# Reshaping a Three-Helix Minibinder on a Nudix Hydrolase Domain

## The starting design and how it sat

The target was a Nudix hydrolase domain-containing protein from Flavobacteriia. Nudix hydrolases typically cleave nucleoside diphosphates linked to some other chemical group. Every structure and every binding effect described here was computed; none was measured at the bench.

Target sequence: MKKIYRQAVMAVILNPDKKFLIGYSPRDKSYKFPQGGLEKGEDTISCIKRELKEELDYHLEERDILNVYQEKIAYPFPPDVHPVFIGQQLKIVKIRYNPKSNIIPQDDEFSVLHWISPEEMNQYNFEYREKAYHRALEICELI

The binder was a minibinder of 64 residues, built from three helices and a short C-terminal tail.

Starting design: MKGKYTEEELEEKVKEQRVYAISKYAETGDYDVMFEVKRKLRALFEASGFSSSKFAAIYKRYFF

Structure prediction before any mutation:
């Protein structure tokens, strides 16, 4: 069976203090940015709108999209995480936070949310995603 | 898939569809089976009165 990289999208949501949103995933036992896999026929914007609604009850308006980057990040999954995927490639969407939208963790996705600065990254355990996340911040010009 | 289902019944269907989808992908090499299974399961959750967030949470337990 051919194992593949999952194609996905991640959100870098910035508040007025130039902090970005991360959440703790109980499933993954680590912190991550909001993200999810593309479905058939979705483009990047459709995908991230659906994922933010599903994960955070967050209604993304297109006017709040600051950039959609062409460069992807990638990280391998640990062994035996998924029978089909060996890792994930993610397009990055930089988003201006709209405080009129909800930001409420849905079900099992995130147990707690934090707004953090880049300097605070070392206070949170990102596990196998950490190196790729630093690259994402470089791409977004936040470091 | 027909009728209204409870959350427990839907979770069992997600598990069954995972086995089917992985087996079918191993046989064909065509990832479209994973997209088709996700689409059908989402529709079944919706028809049974569950939110997209509830679907996503249960789906991700088994499909990641």

In the modelled complex, helix 1 of the binder lay against target Met1, Pro83 and Val84, with Ile22, Tyr25 and Ala26 making the contacts. Helix 2 placed Tyr31 on target Ile4, Val84 and Phe85, and set Asp32, Phe35, Lys38 and Arg42 along a charged stretch that included target Glu39, Lys40 and Glu54. Helix 3 faced a strongly acidic surface: its Lys54, Lys60 and Arg61 paired with target aspartates and glutamates, while Ser53, Ala56 and Ala57 sat close to the same region. The tail residues Phe63 and Phe64 reached target His82, and Phe64 also touched Arg27, Phe77 and Val81.

Each mutant below was compared with the working design, meaning the best design up to that point.

## Phe35Tyr

Phe35, on helix 2 of the binder, rested against target Glu39 and Lys40. The edit Phe35Tyr kept the aromatic ring and added a hydroxyl group. The mutant was predicted to be tolerated, performing about as well as the working design, which stayed unchanged. Tyr35 touched the same two target residues, so the hydroxyl probably brought little that was new.

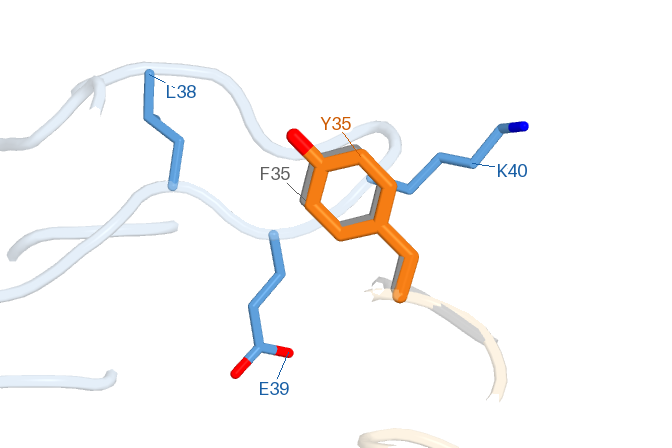
Phe35Tyr beside target Leu38, Glu39 and Lys40, with the old side chain in gray, the new one in orange and the target's residues in blue. Throughout, dashed lines are the polar contacts of just the one model drawn; some don't hold up in repeat predictions, and the text doesn't count them.

## Lys38Glu

Lys38 on helix 2 formed a salt bridge with target Glu39, though it also lay near the like-charged Arg50. Lys38Glu reversed the charge. In silico the mutant was level with the working design, which was kept. Glu38 now sat against Glu39, a like-charged neighbor, and several contacts shifted elsewhere. The contacts do not clearly explain why so drastic a swap cost so little; nearness to Arg50 may have offset some of the repulsion.

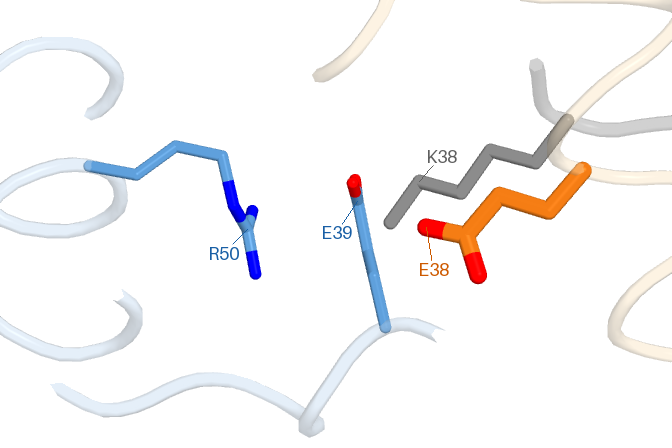
Lys38Glu near target Glu39 and Arg50.

## Ile22Leu + Lys60Tyr

This mutant paired two edits. Ile22 on helix 1 packed against target Pro83; Lys60 on helix 3 formed salt bridges with target Glu51, Glu55 and Glu109, and its backbone hydrogen-bonded to Arg27. The pair underperformed the working design in silico, and neither edit was carried forward. Leu22 still met Pro83, while Tyr60 kept only the backbone hydrogen bond. Losing a positive charge amid acidic residues is a plausible cause, but the two edits were not separated here.

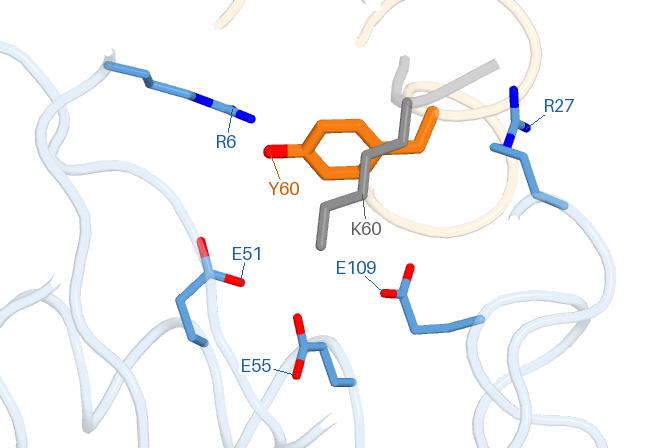
Lys60Tyr with target Arg6, Arg27, Glu51, Glu55 and Glu109.

## Ile22Trp

Here Ile22, the helix 1 residue on target Pro83, was replaced alone by the much larger, aromatic tryptophan. The prediction showed no real change, so isoleucine remained. Trp22 covered Pro83 and also reached Val84, but Tyr25 and Ala26 lost their contacts with target Met1, and Tyr25 its hydrogen bond to the Lys2 backbone. The added nonpolar contact may simply have been balanced by those losses.

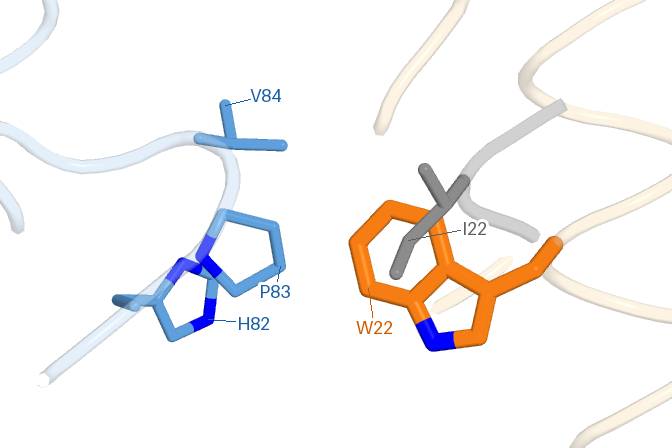
Ile22Trp against target His82, Pro83 and Val84.

## Lys54Arg

Lys54 on helix 3 made a salt bridge with target Asp107. Lys54Arg exchanged one positively charged side chain for another. The mutant matched the working design in the predictions, and lysine was retained. Arg54 held the same salt bridge, which suggests that the positive charge was the feature that counted in this comparison, and both residues supplied it.

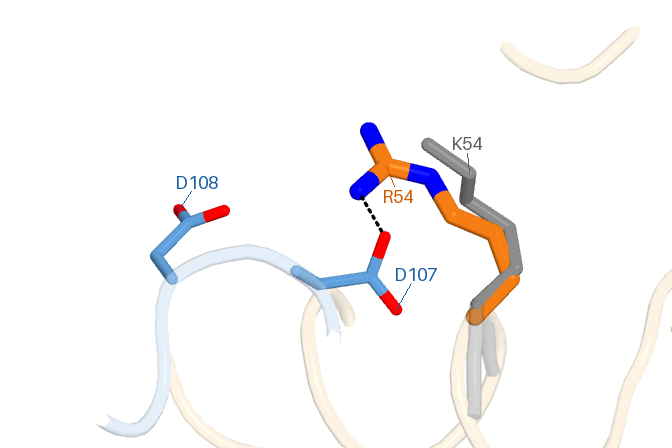
Lys54Arg facing target Asp107 and Asp108.

## Arg42Asp

Arg42 on helix 2 formed salt bridges with target Glu39 and Glu54, despite lying near the like-charged Arg50. Arg42Asp replaced its positive charge with a negative one. The edit was predicted to be severely damaging, and the working design stood. The model gave no reliable placement for the mutant, so its new contacts cannot be read. The likely reason is charge: an aspartate here would face two glutamates it should repel.

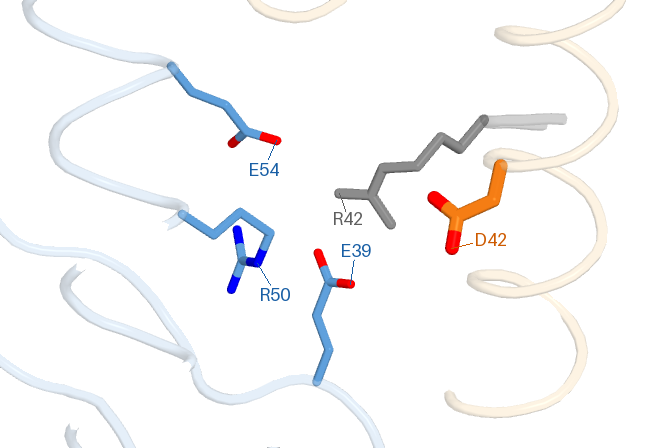
Arg42Asp laid onto the earlier design's pose, near target Glu39, Arg50 and Glu54.

## Phe63Gln

Phe63, in the binder's tail, touched the target through a backbone hydrogen bond to His82. Phe63Gln replaced its aromatic ring with a polar, uncharged side chain. The edit was predicted to be tolerated but not helpful, and phenylalanine was kept. Gln63 preserved the backbone hydrogen bond, which does not depend on the side chain's identity, and that may be why the swap mattered little.

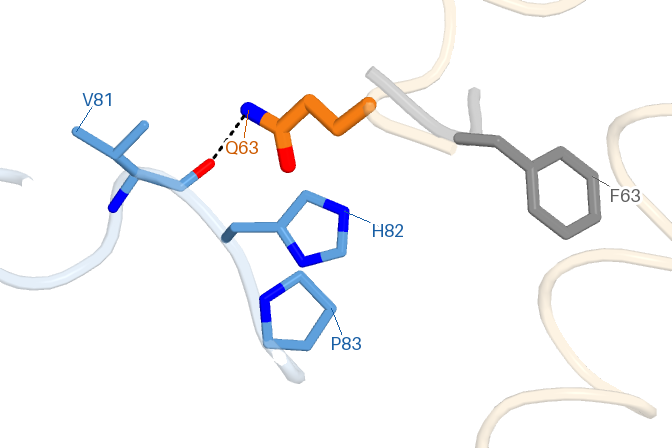
Phe63Gln near target Val81, His82 and Pro83.

## Ala57Gln + Phe64Leu

Two edits came together. Ala57 on helix 3 lay against target Asp107; Phe64, in the tail, touched target Arg27, Phe77, Val81 and His82, with a backbone hydrogen bond to Arg6. The mutant outperformed the working design in silico and replaced it. Gln57 contacted Asp107 and Asp108 and hydrogen-bonded to Asp108. Leu64 kept the Arg6 bond and sat against Phe77, His82 and Phe85. Polar reach at 57 and a compact nonpolar side chain at 64 both suit their surroundings, but this test cannot divide the gain between them.

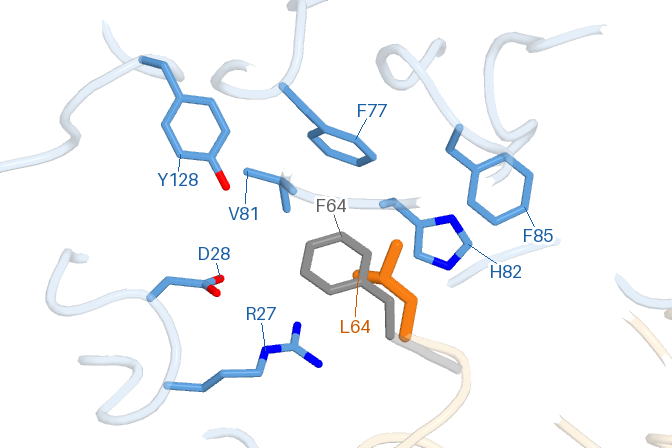
Phe64Leu among target Arg27, Asp28, Phe77, Val81, His82, Phe85 and Tyr128.

## Asp32Asn

Asp32 on helix 2 formed a salt bridge with target Lys40. Asp32Asn removed the negative charge while keeping a similar size and shape. The mutant performed on a par with the working design, and aspartate stayed. Asn32 hydrogen-bonded to Lys40 instead, so a polar partner for that lysine appears to have been enough.

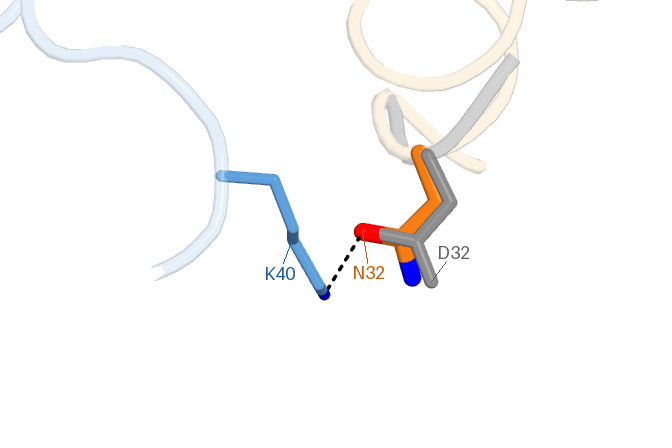
Asp32Asn beside target Lys40.

## Ala56Leu

Ala56 on helix 3 sat close against target Glu54. Ala56Leu put a larger nonpolar side chain in its place. A large predicted loss followed, and alanine was retained. Leu56 touched both Glu54 and Asp107, yet the hydrogen bond from the Ser53 side chain to the Glu54 backbone disappeared. The added bulk probably disturbed a close fit, and a nonpolar side chain gains little beside acidic ones.

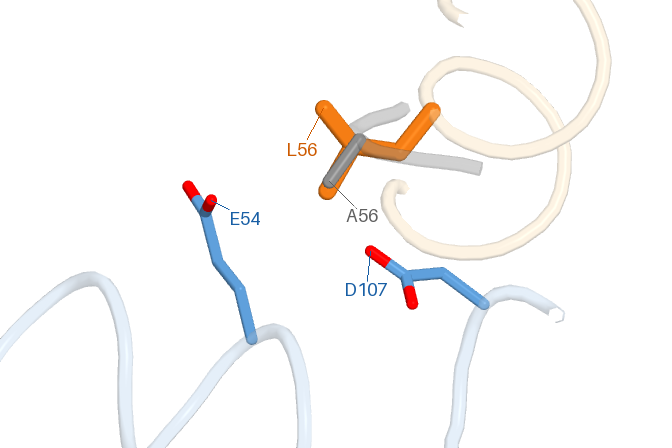
Ala56Leu between target Glu54 and Asp107.

## Ser53Tyr

Ser53 on helix 3 touched target Glu54 and Gln106, and its side chain hydrogen-bonded to the Glu54 backbone. Ser53Tyr introduced a large aromatic side chain. The mutant underperformed the working design, so serine was kept. Tyr53 spread over Lys53, Glu54 and Gln106 of the target and hydrogen-bonded to Asp57, but the bond to the Glu54 backbone was gone. More contact did not compensate, perhaps because the small serine fitted better.

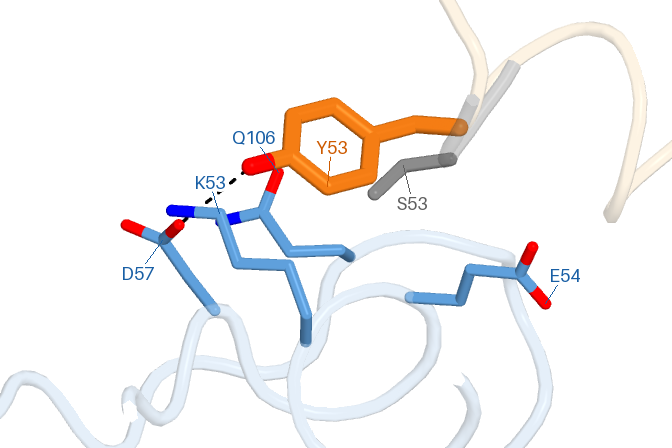
Ser53Tyr near target Lys53, Glu54, Asp57 and Gln106.

## Leu64Gln

Leu64, the tail residue carried in the working design, rested on target Phe77, His82 and Phe85. Leu64Gln made this side chain polar. The edit was predicted to be damaging, and leucine remained. Gln64 kept the backbone hydrogen bond to Arg6 but lay against Arg27, no longer touching the two phenylalanines. Loss of nonpolar contact is the likely reason.

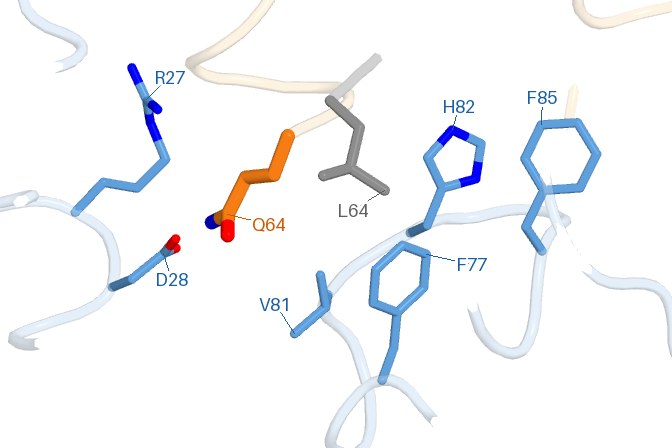
Leu64Gln near target Arg27, Asp28, Phe77, Val81, His82 and Phe85.

## Tyr31Leu

Tyr31 on helix 2 lay against target Ile4, Val84 and Phe85. Tyr31Leu exchanged the aromatic ring and its hydroxyl for a smaller, wholly nonpolar side chain. The edit was predicted to be advantageous, and the mutant became the working design. Leu31 still met Ile4 and Phe85 but lost Val84, and the backbone hydrogen bond from Phe63 to His82 also vanished. The contacts alone do not account for the gain; a purely nonpolar side chain may suit these neighbors better.

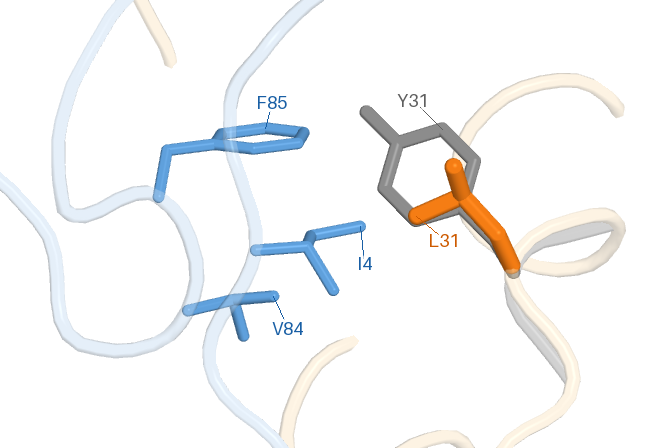
Tyr31Leu against target Ile4, Val84 and Phe85.

## Ser53Thr + Arg61Glu

Both edits fell on helix 3. Ser53 hydrogen-bonded through its side chain to the Glu54 backbone, and Arg61 lay loosely near target Asp108. Together, Ser53Thr and Arg61Glu brought a predicted loss, and the working design was kept. Thr53 preserved its hydrogen bond; Glu61 came only loosely near Arg27, and Lys60 lost its salt bridge with Asp107. Reversing a charge beside an acidic surface may have hurt, but the edits were not tested apart.

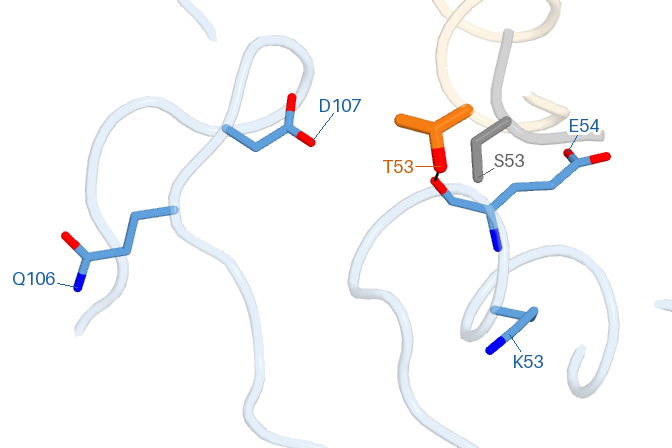
Ser53Thr near target Lys53, Glu54, Gln106 and Asp107.

## Ala56Lys

Ala56 on helix 3 now touched target Glu54 and Asp107. Ala56Lys offered a long, positively charged side chain to this acidic surface. The mutant fell far behind the working design in silico, and alanine stayed. Lys56 did form salt bridges with Glu51, Glu54 and Glu55, but Ser52 and Ser53 lost their hydrogen bonds to Glu54, and Lys60 its salt bridge with Glu51. Favorable charge apparently could not pay for the extra size.

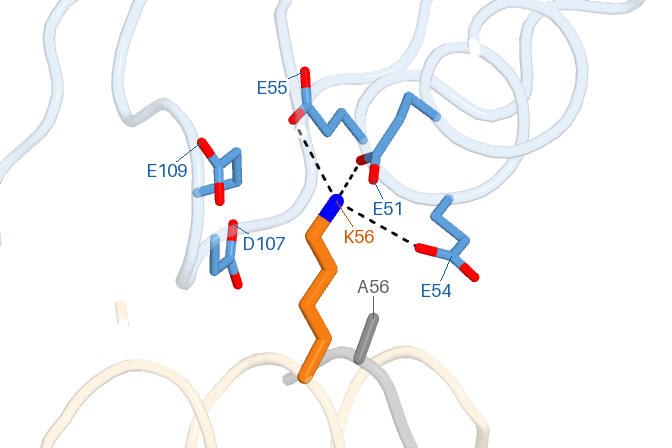
Ala56Lys among target Glu51, Glu54, Glu55, Asp107 and Glu109.

## Phe63Asp

Phe63, in the tail, had only a marginal contact with target His82 in the working design. Phe63Asp replaced the aromatic ring with a short, negatively charged side chain. The mutant outperformed the working design and took its place. Asp63 hydrogen-bonded to His82 through its side chain and to Arg27 through its backbone. The new polar contact with His82 is a reasonable explanation, though contacts on helices 2 and 3 shifted too.

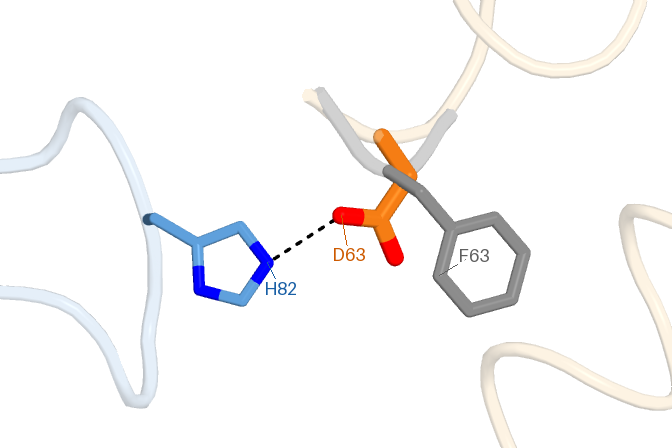
Phe63Asp beside target His82.

## The best design

The best design overall was this Phe63Asp mutant, which also carried Tyr31Leu, Ala57Gln and Phe64Leu. Its predicted advantage over the starting design was large.

Best design: MKGKYTEEELEEKVKEQRVYAISKYAETGDLDVMFEVKRKLRALFEASGFSSSKFAQIYKRYDL

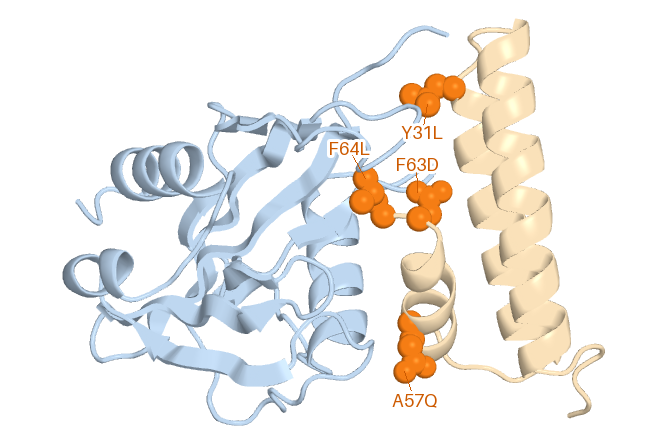
The whole complex, with the target in pale blue, the binder in pale orange and the side chains that differ from the start as orange spheres.

## What this target wants from a binder

The predictions favor a binder that meets the target's acidic surface with positive charge. Arg42, between target Glu39 and Glu54, is the clearest case, since reversing its charge was severely damaging. Lys60 probably matters for the same reason, though it was replaced only alongside another edit. At position 54, lysine and arginine served equally well.

Charge must come without crowding. Position 56 favors small alanine: both leucine and lysine brought large predicted losses, even though lysine gained salt bridges. Serine is the safest choice at 53, where tyrosine did worse; threonine was tried only together with Arg61Glu, so its own effect is unknown.

Near target Ile4, Phe77 and Phe85, the predictions favor compact nonpolar side chains: leucine at 31 over tyrosine, and leucine at 64 over glutamine. Leucine's edge over phenylalanine at 64 is less certain, because that edit arrived with Ala57Gln, and the value of glutamine at 57 carries the same doubt. At 63, aspartate beside target His82 was favored, whereas glutamine, tested in an earlier background, made no difference.

Positions 22, 32, 35 and 38 tolerated the single edits tried there, so they offer freedom more than leverage. The main things to avoid are negative charge at 42, bulk at 56 and a polar side chain at 64.